# Designing a nanobody against a bacterial coiled-coil protein

A glutamate projects from a helix of the target, a bacterial coiled coil domain-containing protein, and a loop of the starting nanobody cupped it with hydrogen bonds. Every structure and outcome here was computed, and none rests on a binding measurement.

Target: MLTKDEYVAQIKVQLDEWSKEIDKLQERGHEIKEDARVKYEEQLVALRAKREEGEKKLEEVQAAAENNWEQFKMESDRVWEAFKDSFDTFKSHFK

Starting binder: QLQLVESGGGLVQAGGSLRLSCTASGSAGGMGWFRQGPGKEREFVAVISRSTGNAYYVDSVKGRFTISRDNAKNTLYLQMNSLKSEDTAVYYCAARGLLMPPPFNYWGKGTRVTVSS

The two are predicted to dock like this:
């Protein structure tokens, strides 16, 4: 059974990994052709914003009572799933 | 398939120390330690990031246990100090791929730790 502490700890590890990947994509921006660079940077800003949304949802999970935190987990999972989809789409656009 | 093999378990007196190791057959993203005590459900002990080395612990082990990893050797460690009888459990190594959400999807067979009073 997944506990609140376990969920929060695992999401924090995942946030570390995603933040590193976004930083790497930011550093590679100069490799993008000039006519696509503005769109590249705009989409990175959008990814960072969605990560921030996930961080806020994680704070709600952490603040939740032990006996009802799972509904906040469901919302948190939805945000992180959407982030993963956005991240995968971004990578497919700028291969 | 990623394979995980734990070692380092054993019998130790309360107040003592043990160091667990887990060797992975290849590269992993997040890794962690879990444990299952007699008659209890499996519980989270510690997790560590591949990229940053940031570690997160269950409250009951903070200050006593230290998780670390050596990515070059595909090896995860758990240094357990000031052991208590309630730390008696089978300890499991767990891992997941990069960018994968919970739960962990690769598990070792476990290594037994017994803390006697």
């Amino acid at each position: 059974m997944l506990t609140k502490d376990e969920y929060v700890a695992q999401i924090k590890v995942q946030l570390d990994e995603w933040s590193k990947e976004i930083d790497k994509l930011q550093e590679r921006g100069h490799e993008i052709k000039e006519d696509a660079r503005v769109k590249y940077e705009e989409q990175l800003v959008a990814l960072r914003a969605k990560r921030e949304e996930g961080e806020k949802k994680l704070e709600e999970v952490q603040a939740a009572a032990e006996n009802n935190w799972e509904q906040f987990k469901m919302e948190s999972d939805r945000v992180w799933e959407a982030f993963k989809d956005s991240f995968d789409t971004f990578k497919s656009h700028f291969k | 398939q990623l394979q995980l093999v734990e070692s380092g378990g054993g019998l130790v007196q309360a107040g003592g120390s043990l160091r667990l190791s887990c060797t992975a057959s290849g590269s992993a993203g997040g890794m962690g330690w879990f444990r299952q005590g007699p008659g209890k459900e499996r519980e989270f002990v510690a997790v560590i990031s591949r990229s940053t080395g940031n570690a997160y612990y269950v409250d009951s082990v903070k200050g006593r246990f230290t998780i670390s990893r050596d990515n070059a050797k595909n090896t995860l460690y758990l240094q357990m100090n000031s052991l208590k009888s309630e730390d008696t459990a089978v300890y499991y190594c767990a891992a997941r791929g990069l960018l994968m959400p919970p739960p962990f999807n690769y598990w070792g067979k476990g290594t037994r730790v017994t803390v006697s009073s």

Numbering runs sequentially along each chain, not by an antibody scheme, making that glutamate target E17. All replacements were in the binder.

1. R96N replaced an arginine that hydrogen-bonded to target Q10 and Q14. The design came out ahead of the start in the prediction and was carried forward. The asparagine only grazed Q14, but binder G97 gained a backbone hydrogen bond to it, and binder S49 reached target V13 and D16. A shorter side chain may have let the surrounding loops settle against the helix.

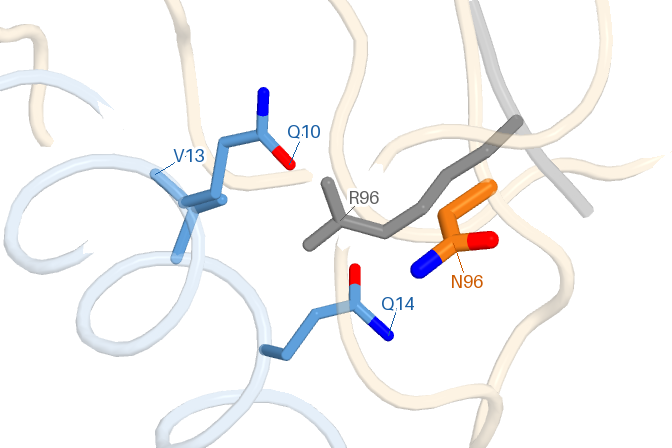
R96N beside target Q10, V13 and Q14, with the old side chain gray, the new one orange and target residues blue. Throughout, dashed lines are the polar contacts of just the one model drawn; the discussion ignores those that don't recur across predictions.

2. G30S+T52R changed a glycine whose backbone bonded to target Q14 and a threonine hydrogen-bonded to target D16. The design ranked about level with the best design so far and was set aside. The serine touched target V13, and the arginine formed a salt bridge with target D23, perhaps only offsetting the lost hydrogen bonds.

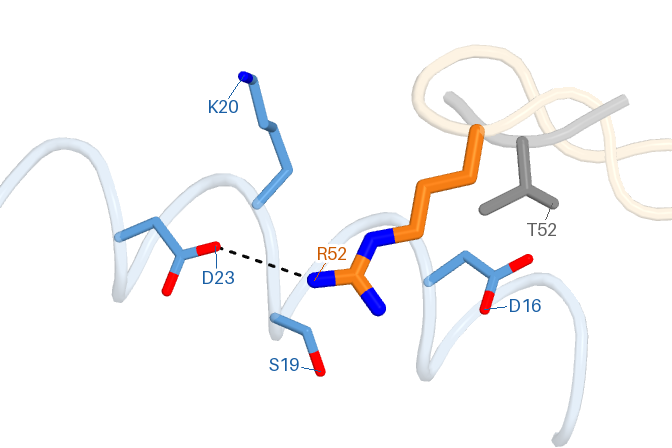
T52R with target D16, S19, K20 and D23.

3. Y56W+F104H replaced a tyrosine lying against target A9, K12 and V13, and a phenylalanine touching target Q10 and V13. This pair ranked lower and was dropped. The tryptophan met target V13 and D16, while the histidine made no lasting contact. Losing the phenylalanine's packing probably hurt, though the two effects cannot be separated.

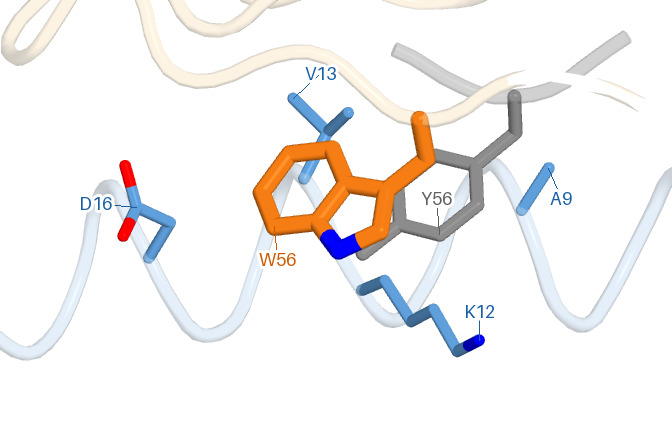
Y56W with target A9, K12, V13 and D16.

4. G30P exchanged the glycine bonded through its backbone to target Q14. The prediction put it ahead, making it the best design so far. Proline rested against target V13, Q14 and E17, and binder N96 gained a hydrogen bond to Q14. The compact ring plausibly supplied nonpolar surface while steadying the loop.

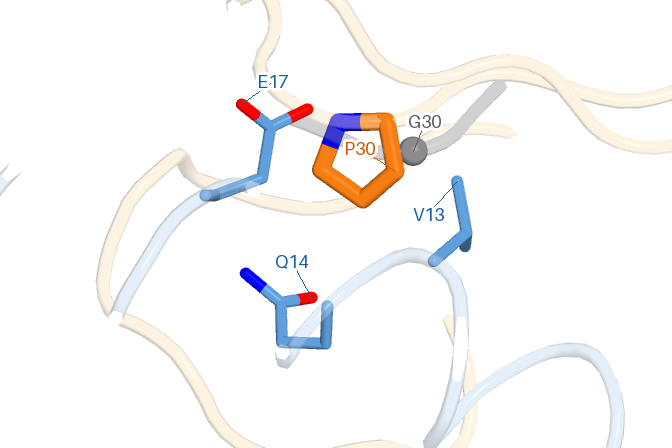
G30P with target V13, Q14 and E17.

5. R50W replaced an arginine that held target E17 through its backbone. The ranking hardly moved, so arginine stayed. Tryptophan made the same backbone hydrogen bond, suggesting that the side chain mattered little here.

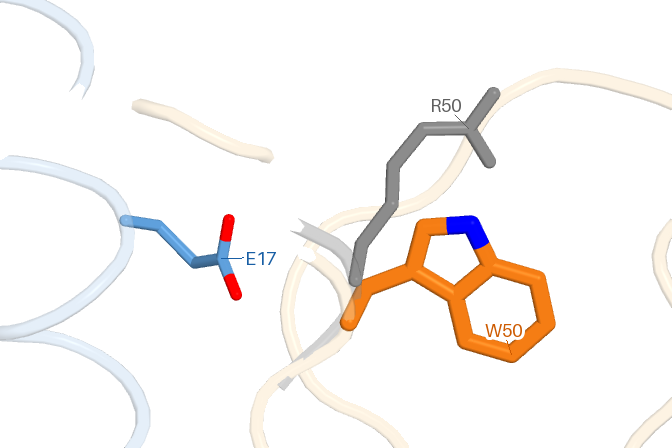
R50W beside target E17.

6. S51F+T52L removed a serine that hydrogen-bonded to target E17 and touched K20, and a threonine resting on target D16. The design came out behind and was discarded. The new side chains still touched K20 and D16, but binder positions 49 and 51 both lost their hydrogen bonds to E17. Larger, nonpolar residues probably left that carboxylate short of partners.

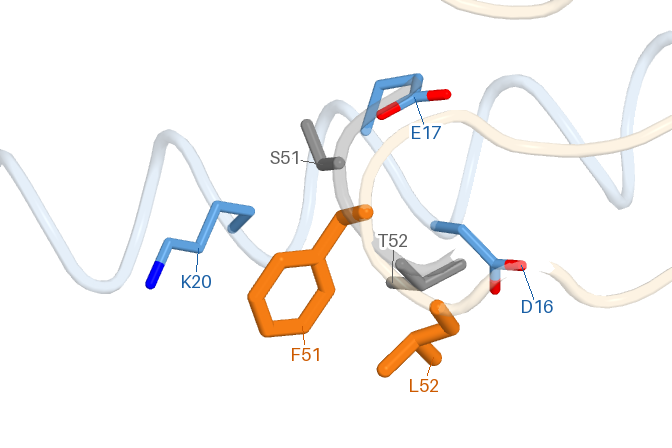
S51F+T52L with target D16, E17 and K20.

7. L99F enlarged a leucine that contacted target E21, F87 and K91 and made a backbone hydrogen bond to target W18. The result was roughly a tie, and leucine was retained. Phenylalanine kept that bond and lay against W18, E21 and F87, so this patch seemed to accept either hydrophobic shape.

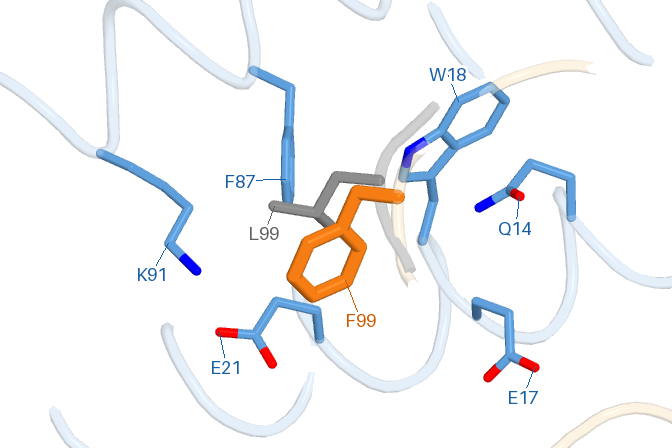
L99F among target W18, E21, F87 and K91.

8. Y56R replaced the tyrosine lying on target K12 and V13. It ranked about even with the best design so far and was not adopted. Arginine touched target A9 and K12, bringing like charges together. Packing by its long stem may have compensated for any repulsion.

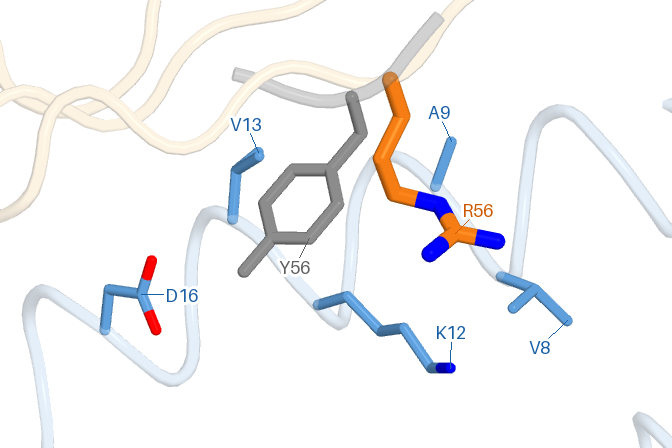
Y56R with target A9, K12, V13 and D16.

9. F104E replaced the phenylalanine that covered target Q10 and V13 and bonded to Q10 through its backbone. The design fell far behind in the prediction and was dropped. Glutamate found no stable partner, and the nanobody shifted on the target. A negative charge was probably a poor substitute for a nonpolar ring against this already acidic helix.

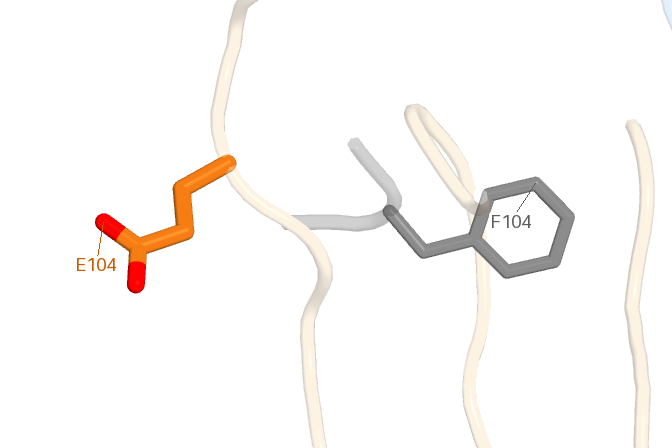
F104E, with the old binder laid onto the new pose and no target residue near enough to draw.

10. F104I changed the same phenylalanine over target Q10 and V13. The ranking was essentially unchanged, and phenylalanine stayed. Isoleucine preserved both the packing and the backbone bond at Q10, suggesting that hydrophobic bulk mattered more than aromaticity.

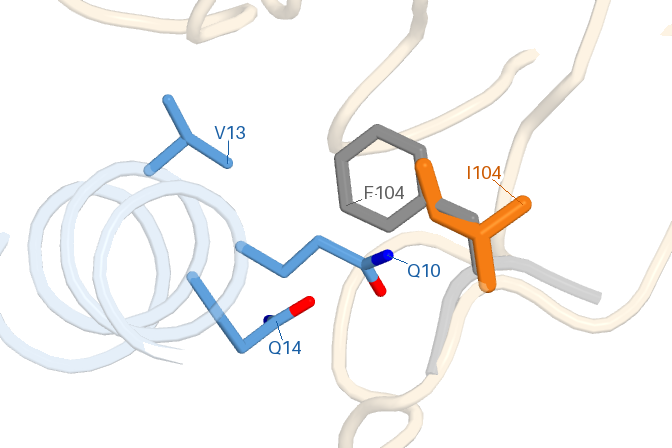
F104I with target Q10, V13 and Q14.

11. P30Y swapped out the proline resting on target V13, Q14 and E17. It ranked lower, so proline remained. Tyrosine touched V13 and hydrogen-bonded to target Q10, but binder N96, G97 and L98 lost their bonds to Q14. The larger ring may have displaced that neighboring loop.

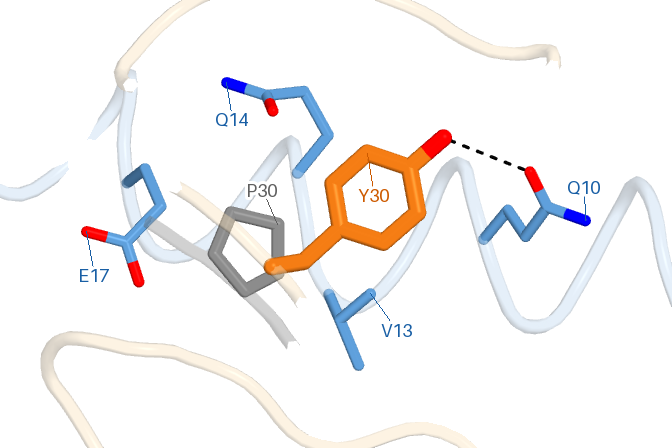
P30Y with target Q10, V13, Q14 and E17.

12. P30G+F104D removed that proline from target V13, Q14 and E17, along with the phenylalanine over target Q10 and V13. The pair came out far behind and was abandoned. Glycine merely brushed V13 and E17, aspartate held no consistent contact, and the binder moved. The resemblance to F104E suggests that the acidic side chain contributed, although both replacements may have mattered.

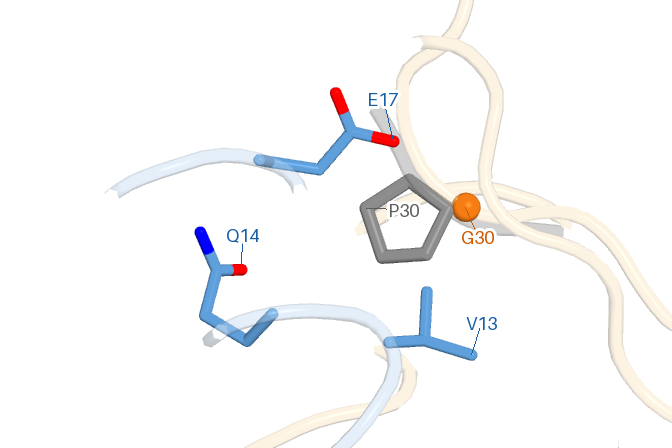
P30G with target V13, Q14 and E17.

13. P101G+P103G replaced two prolines in the binder's long third loop, the first touching target W18 and K84, the second scarcely reaching target Q10. This ranked far higher and became the best design so far. Binder G101 made a backbone hydrogen bond to target Q14, while binder N96 and G97 lost theirs. Elsewhere, binder E41 met target M1, and binder N54 pressed against target D16. Freeing the loop from proline's constraints may have improved the overall fit, but neither replacement was tested alone.

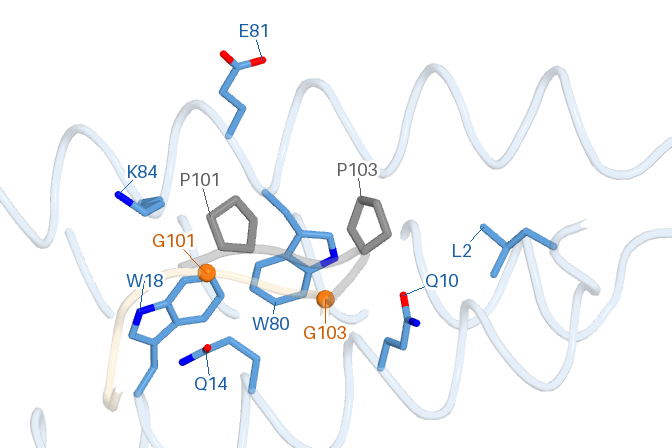
P101G+P103G with target Q10, Q14, W18 and K84.

14. G101Y replaced the new glycine whose backbone bonded to target Q14. The prediction showed little difference, and glycine was kept. Tyrosine reached target W80, E81 and K84, while binder N96 and L98 took over hydrogen bonding to Q14. The loop apparently had comparable alternative arrangements, so glycine itself was not essential here.

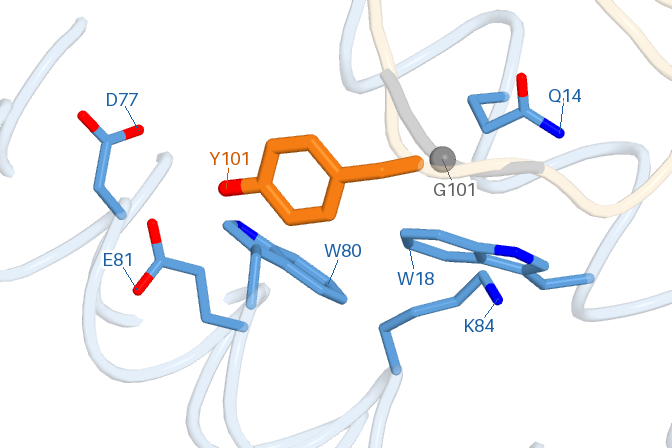
G101Y with target Q14, W18, W80, E81 and K84.

15. P30G, now on its own, removed the proline touching target V13 and E17. The design ranked far lower, leaving proline in place. Glycine only skimmed V13, binder L98 lost contact with E17, and binder E41 let go of target M1. Proline's packing, its stiffness or both evidently still mattered with the altered third loop.

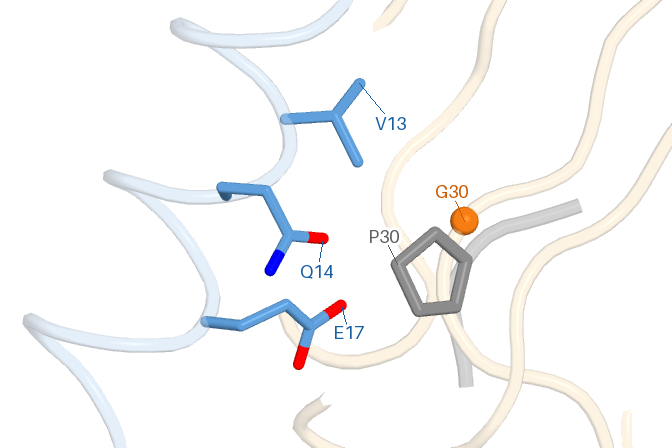
P30G beside target V13, Q14 and E17.

16. S51R+Y56W replaced the serine bonded to target E17 and the tyrosine that touched target K12 and V13 and now hydrogen-bonded to D16. The prediction placed it far behind, and it was not kept. Arginine formed salt bridges with target E17 and E21 but approached the positive target K24, while tryptophan kept the packing without the D16 bond. Crowding or repulsion may have outweighed the salt bridges, though the contacts do not clearly explain so large a drop.

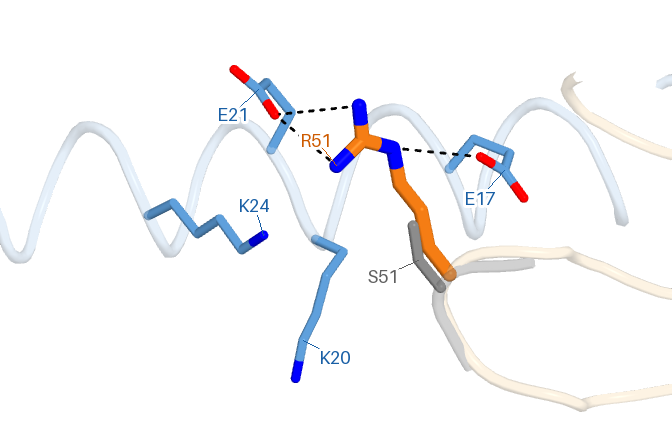
S51R with target E17, K20, E21 and K24.

The best overall was design 13, carrying G30P+R96N+P101G+P103G. It ranked far higher than the start, with a confidently predicted interface.

Final binder: QLQLVESGGGLVQAGGSLRLSCTASGSAGPMGWFRQGPGKEREFVAVISRSTGNAYYVDSVKGRFTISRDNAKNTLYLQMNSLKSEDTAVYYCAANGLLMGPGFNYWGKGTRVTVSS

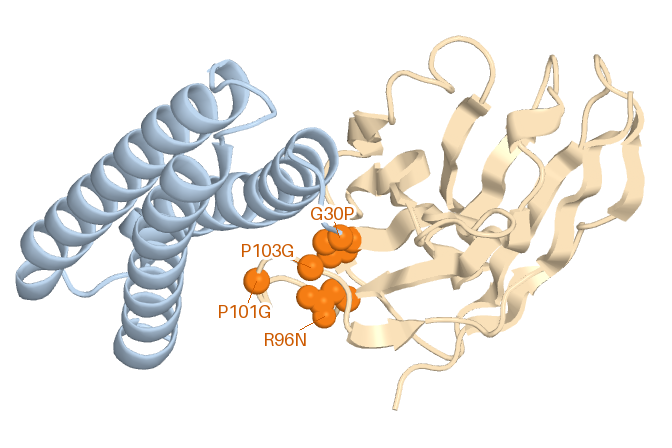
The final complex, with the target pale blue, the binder pale orange and side chains that differ from the start as orange spheres.

The predictions favor a binder that pairs polar contacts at target D16 and E17 with nonpolar packing along the helix. Binder S49, S51, T52 and N54 supplied small hydrogen-bonding side chains, while position 50 contributed its backbone. Binder F34, F44, V47 and Y56 covered the stretch from target E6 to V13. The favored binder also has proline at 30, asparagine over arginine at 96, leucine or phenylalanine at 99 near target W18 and F87, and phenylalanine or isoleucine at 104 against target Q10. At binder 101 and 103, the glycine pair is preferred to the proline pair, with tyrosine tolerated at 101.

The predictions argue against acidic residues at binder 104 and against trading proline 30 for glycine or tyrosine. Bulky residues at 51, tryptophan at 56 and histidine at 104 also deserve caution, although each appeared only alongside another replacement.